# Designing a nanobody against an actinomycete hydrolase

The target is a hydrolase from Actinomycetes, possibly a single domain of a larger protein.

Target sequence: MRVALVQMAASTDPNANLTTIEKLTSGIEADLVVLPEAVMHDFGNPDTPLGPAAQPLDGPFVSAIAGLARQLDATVIAGMFEVSGDPDRPHNTLVALAPDGTLAGTYRKAHLYDSFGYRESDRLLRGPAEPAVLTVNGHSLGLLTCYDLRFPEHARALVDAGADNLVVPAAWVRGPLKEDHWETLVRARAIENTVYVAAAAQCGRAYCGRSMLVDPLGVAVSAAGEAEGVIGGEIDLHRLASVRERNPALQHRRAWPTSTTHHEHAQQDG

The binder is a nanobody of 114 residues, numbered sequentially along the chain rather than by an antibody scheme.

Starting sequence: QVQLVESGGGLVQAEGSLRLSCLVSGDTFSTARLGWYRQAPGKQREFVARIYEGGSTDYADSVRGRFTISKDNSKKTLYLQMGSLQPEDTAVYYCRLTSPGRYWGQGTQVTVSS

The site on the target includes helix residues R70, Q71 and L72, strand residue R2, and loop residues S26, E29, A30, D31, D73, P99, D100 and N137. The nanobody meets it with its framework and three variable loops, CDR1, CDR2 and CDR3.

All structures and outcomes here are computed predictions, untested by experiment. Each step mutates the best design so far, called the baseline, and is compared with it.

## R to K at position 33, D to W at position 58, R to K at position 102

What does one mutation in each CDR do? Predicted binding is greatly reduced, and no reliable pose remains. In the baseline, binder R33 forms a salt bridge with target D73, binder D58 with target R70, and binder R102 with target E29 and D31. Lysine keeps arginine's charge but not its flat, forked tip, while tryptophan is uncharged. Any of these could be responsible.

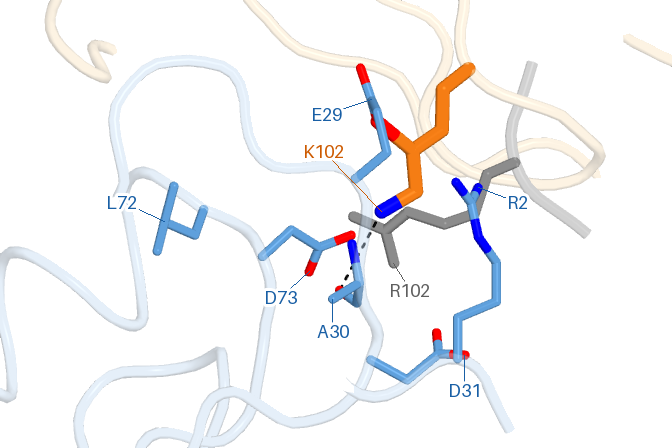
Binder R to K at position 102, with the old side chain gray, the new one orange, and target residues including E29, A30 and D31 blue. Only one of the repeated predictions is pictured each time, with dashes for its possible hydrogen bonds; the description keeps to bonds found in a majority of the models.

## R to N at position 33

How does a neutral amide fare in CDR1? It ranks far worse, with no dependable placement on the target. Binder R33 both rests against target D73 and pairs with its charge. Asparagine is shorter and uncharged, which suggests that reach, charge or both matter here.

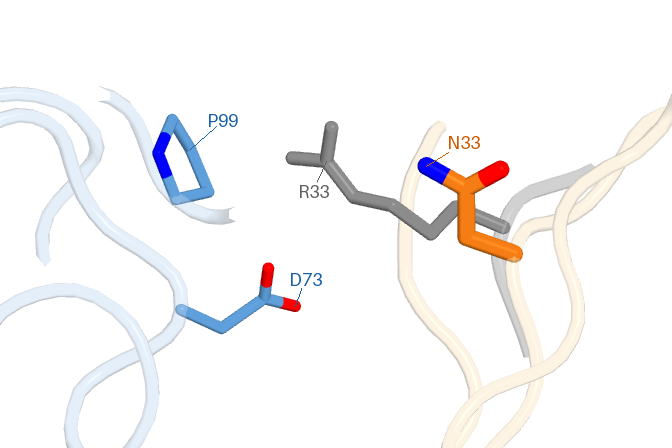
Binder R to N at position 33, beside target D73 and P99.

## T to S at position 98

What follows from removing a methyl group in CDR3? Predicted binding is essentially unchanged, and the baseline stays. Serine keeps the hydrogen bond to target D73 but loses threonine's packing against it, while binder R102 gains packing on target E29. The methyl appears dispensable.

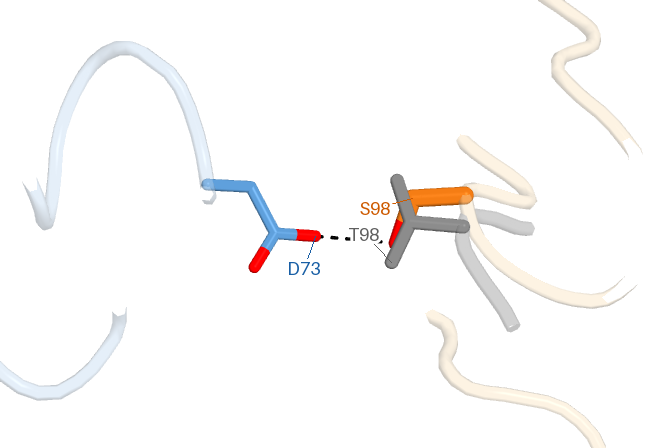
Binder T to S at position 98, beside target D73.

## R to H at position 50, R to Y at position 96

How do rings compare with these CDR2 and CDR3 arginines? Predicted affinity decreases sharply, and the pose becomes uncertain. Binder R50 normally packs and forms a salt bridge with target D73 and hydrogen-bonds to the backbone of target R70. Binder R96 pairs with target E29. Neither ring offers a dependable positive charge, a likely drawback beside these acids.

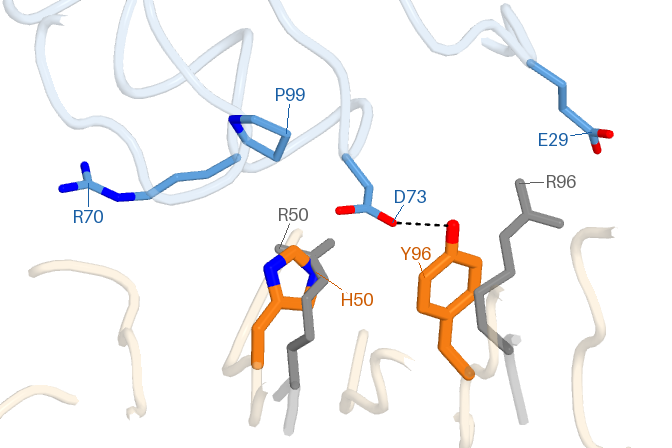
Binder R to H at position 50 and R to Y at position 96, near target E29, R70 and D73.

## R to N at position 33, R to K at position 50, R to Y at position 96

What if three CDR arginines change together? The result is a far poorer predicted binder without a trustworthy pose. Lysine preserves the charge at position 50, but the charges at 33 and 96, which face target D73 and E29, are gone. Asparagine at 33 is very damaging alone, so little can be learned about the lysine.

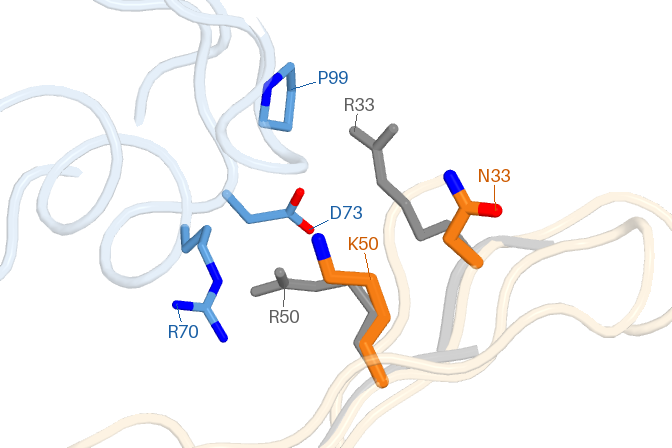
Binder R to K at position 50 and R to N at position 33, overlaid on the earlier pose near target R70, D73 and P99.

## Y to T at position 59

What does a smaller side chain do here in CDR2? Predicted binding is improved, and this becomes the baseline. Position 59 hydrogen-bonds to target R70 through its backbone both before and after. Binder R102 gains packing on target E29, while binder Q44 loses its hydrogen bond to target S26 and binder F47 its packing on target Q71. These shifts do not clearly explain the gain.

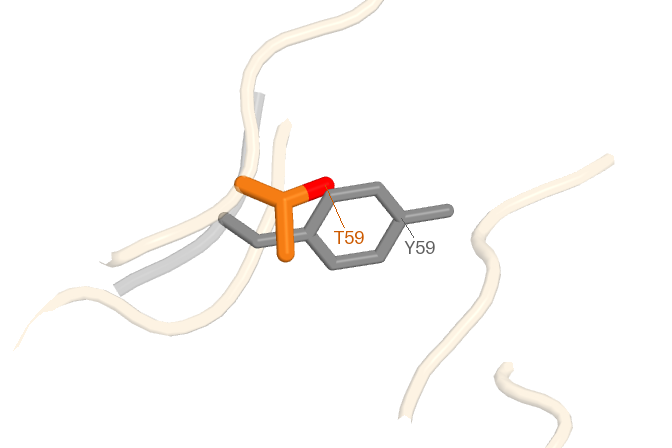
Binder Y to T at position 59, with no target residue close enough to draw.

## T to S at position 31, Y to G at position 52, T to Y at position 59

What happens when CDR1 and CDR2 are trimmed and tyrosine returns to 59? The design ranks worse and is set aside. Position 31 has no lasting target contact in either form. Glycine gives up the packing of binder Y52 on target D100, and position 59 no longer holds its backbone bond to target R70. Either CDR2 mutation could account for the decline.

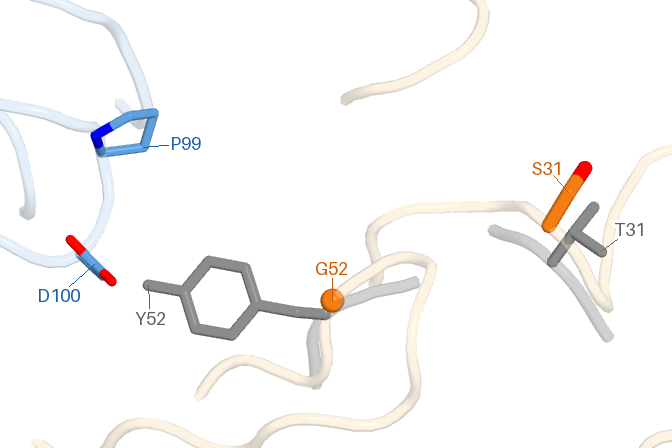
Binder Y to G at position 52 and T to S at position 31, with target P99 and D100.

## R to I at position 96, T to Q at position 98

How does this CDR3 pair fare? It is expected to reduce affinity greatly. Isoleucine loses the salt bridge to target E29, and glutamine touches target D73 without hydrogen-bonding to it. Binder R102 lets go of target A30 and D31 and approaches the like-charged target R2, while binder W104 loses its bond to target E29. A new salt bridge from binder D61 to target R70 apparently cannot compensate.

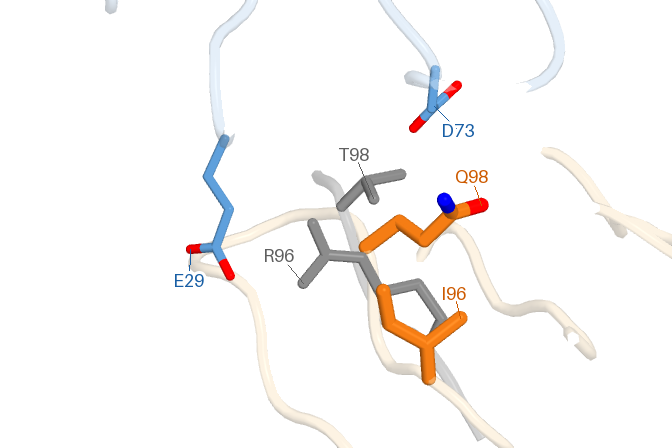
Binder R to I at position 96 and T to Q at position 98, near target E29 and D73.

## R to S at position 33, R to L at position 50

What do neutral residues do at these CDR1 and CDR2 positions? Predicted binding falls steeply, leaving no credible pose. Both binder arginines form salt bridges with target D73 in the baseline. Neither serine nor leucine can, so that acid probably lacks the partners it needs.

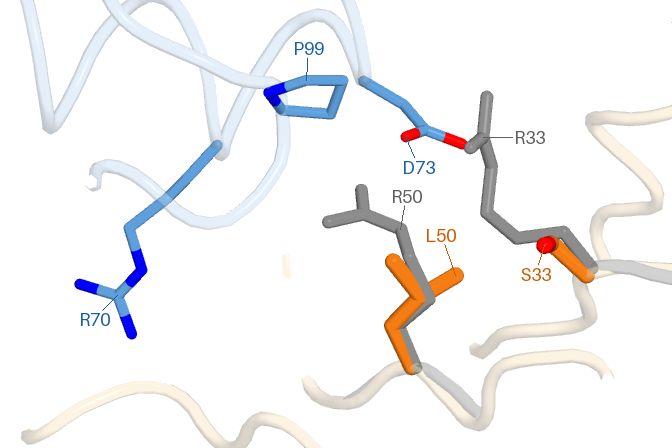
Binder R to S at position 33 and R to L at position 50, overlaid on the earlier pose near target R70, D73 and P99.

## D to L at position 58, R to Y at position 96, R to G at position 102

What comes of removing three charges across CDR2 and CDR3? The variant ranks far worse and cannot be placed with confidence. Its new residues cannot reproduce the salt bridges to target R70, E29 and D31, and glycine has no side chain to cover target E29 and A30. The individual costs cannot be separated.

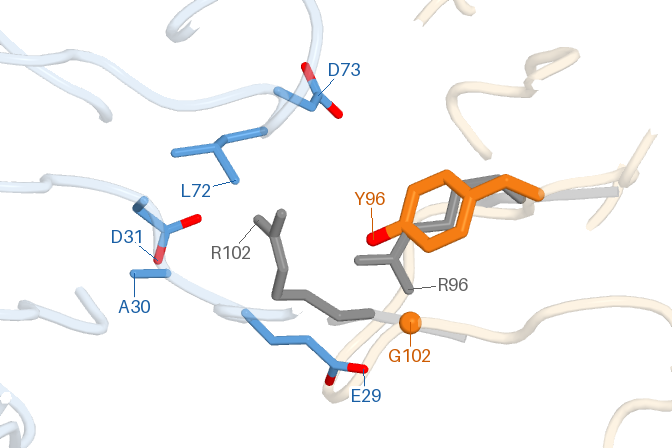
Binder R to G at position 102 and R to Y at position 96, near target E29, A30, D31 and D73.

## R to M at position 50, R to W at position 102

How do large hydrophobic residues fare in CDR2 and CDR3? Predicted affinity decreases greatly, with no settled pose. Methionine resembles arginine's stalk but lacks the tip that bonds to target D73 and the backbone of target R70. Tryptophan puts a bulky neutral ring where arginine pairs with target E29 and D31. Either mutation could be at fault.

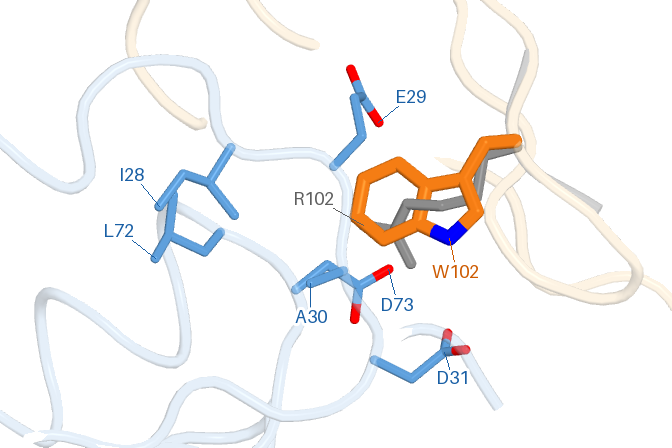
Binder R to W at position 102, overlaid on the earlier pose near target E29, A30 and D31.

## D to R at position 58, R to K at position 102

What does a CDR2 charge reversal do alongside a conservative CDR3 mutation? This is a much poorer predicted binder, and its pose is unreliable. Arginine at 58 would face target R70 with a like charge where aspartate forms a salt bridge. Repulsion is plausible, though lysine at 102 may also fit target E29 and D31 less well.

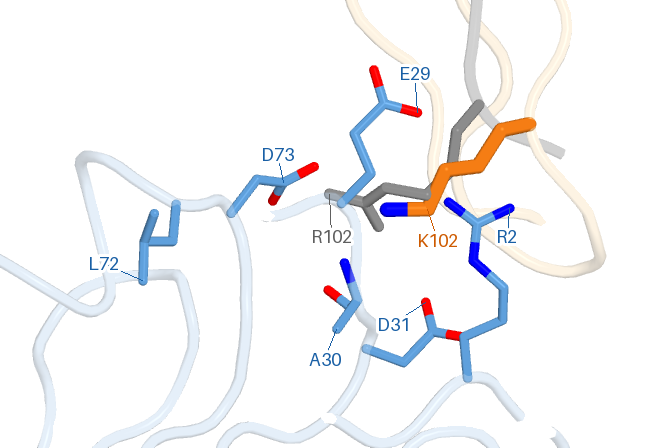
Binder R to K at position 102, near target R2, E29, A30 and D31.

## T to P at position 98

How does proline behave in CDR3? Predicted binding is strongly reduced. Proline still packs on target D73 but cannot hydrogen-bond to it, and binder R50 gains a bond to the backbone of target P99. Since serine is tolerated here, the hydroxyl probably matters more than packing, although proline may also strain the loop.

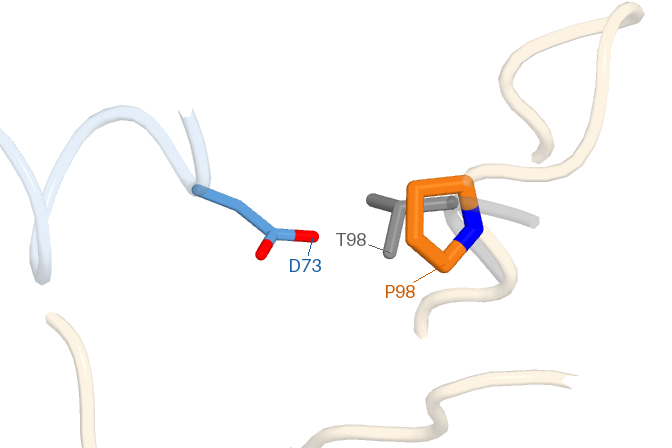
Binder T to P at position 98, beside target D73.

## Y to M at position 52, R to H at position 102

What do a flexible chain in CDR2 and a small ring in CDR3 bring? Predicted affinity increases, and both enter the baseline. Methionine extends tyrosine's packing on target D100 to target P99. Histidine still covers target E29 and A30 and hydrogen-bonds to target D31, without arginine's salt bridges or its bond to the A30 backbone.

Binder R33 and R50 now reach target P99, and R33 also bonds to the backbone of target D73, while binder R96 loses its salt bridge to target E29. A closer fit around P99 may help, but neither mutation can be credited alone.

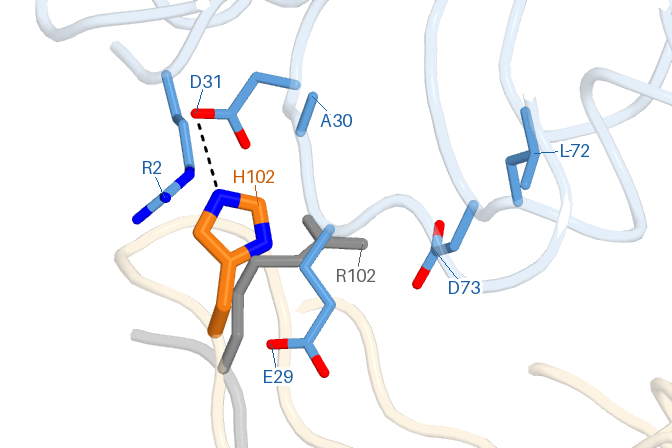
Binder R to H at position 102, near target E29, A30 and D31.

## R to D at position 96

What does reversing this CDR3 charge do? The design ranks far worse and has no convincing pose. In the baseline, binder R96 hydrogen-bonds to the backbone of target L72. Aspartate is too short and lacks the donor groups to copy this, and nearby target E29 and D73 probably repel it.

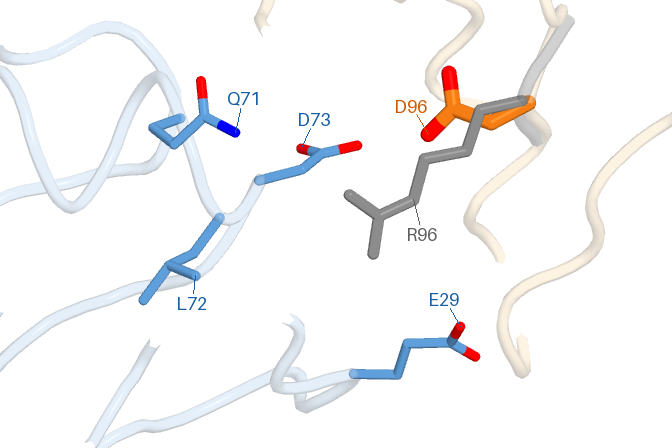
Binder R to D at position 96, overlaid on the earlier pose near target E29, L72 and D73.

## R to L at position 33, R to K at position 96

How do leucine in CDR1 and lysine in CDR3 fare together? They are expected to reduce affinity severely, and the placement becomes doubtful. Leucine might pack on target P99 as binder R33 does, but its side chain cannot bond to target D73. That could suffice, leaving open whether lysine can replace binder R96 beside target L72.

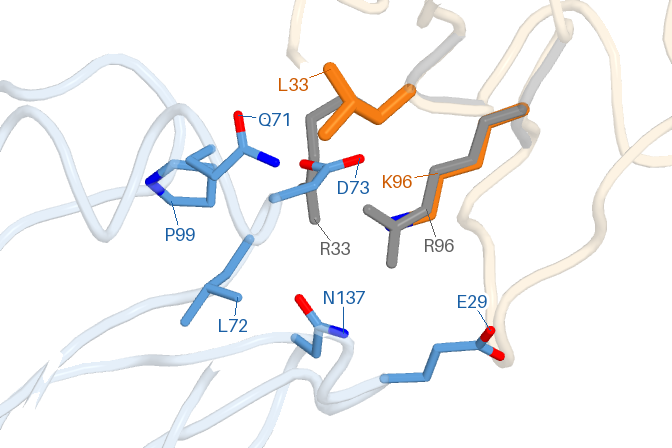
Binder R to L at position 33 and R to K at position 96, overlaid on the earlier pose near target E29, L72, D73 and P99.

## T to S at position 98, S to N at position 99, H to F at position 102

What do three CDR3 mutations achieve together? Predicted binding is improved, and all three are kept. Serine retains the hydrogen bond to target D73 but not the packing. Asparagine packs on and hydrogen-bonds to target N137, which the old serine only grazes. Phenylalanine trades the bond to target D31 for broad packing across target R2, E29, A30 and D31.

Binder R96 swaps its bond to target L72 for a renewed salt bridge with target E29. Binder Y37 gains a bond to the backbone of target R70, and binder D58 packs on target D100. Serine at 98 makes no clear difference alone in an earlier baseline, so positions 99 and 102 are the likelier contributors.

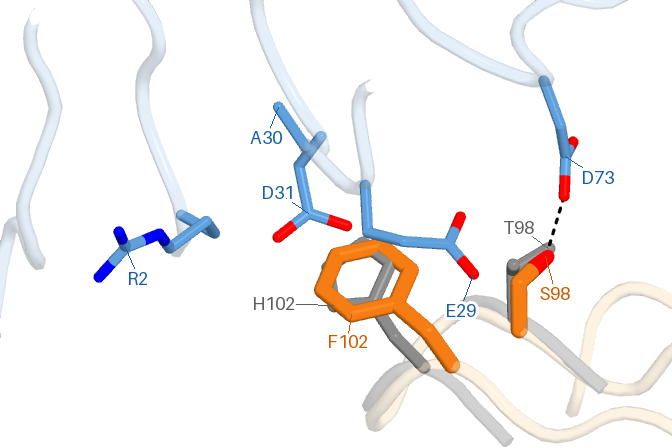
Binder H to F at position 102 and T to S at position 98, near target R2, E29, A30, D31 and D73.

## The resulting design

The best design carries M52, T59, S98, N99 and F102. It ranks far better than the start, and its interface is predicted with confidence.

Final sequence: QVQLVESGGGLVQAEGSLRLSCLVSGDTFSTARLGWYRQAPGKQREFVARIMEGGSTDTADSVRGRFTISKDNSKKTLYLQMGSLQPEDTAVYYCRLSNPGFYWGQGTQVTVSS

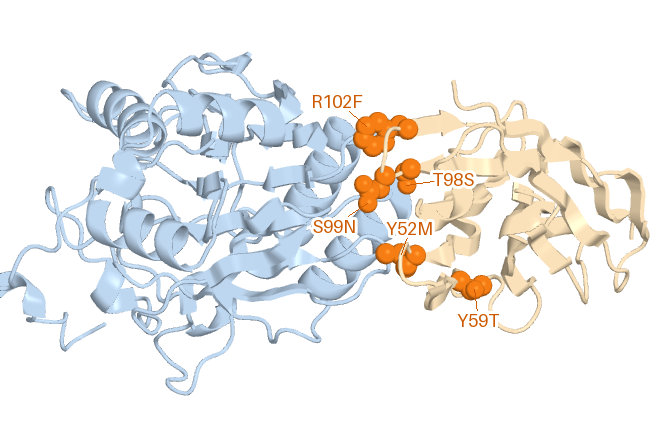
The final complex, with the target pale blue, the binder pale orange, and side chains that differ from the start as orange spheres.

## What this target wants

The predictions favor surrounding target D73 with arginines at binder positions 33, 50 and 96, the last also pairing with target E29, plus a small hydroxyl side chain at 98. Single mutations support this at 33, 96 and 98. The case for R50, and for D58 opposite target R70, rests on contacts and combined mutations.

Around that core, the favored binder has methionine at 52 against target P99 and D100, threonine at 59, asparagine at 99 beside target N137, and a modest ring at 102, where positive charge is not required. Its framework residues Y37, R45 and F47 hold target R70 and Q71, and its W104 bonds to target E29, though none is varied here.

The predictions argue against neutralizing the core arginines, placing an acid at 96, putting proline at 98, or removing the negative charge at 58.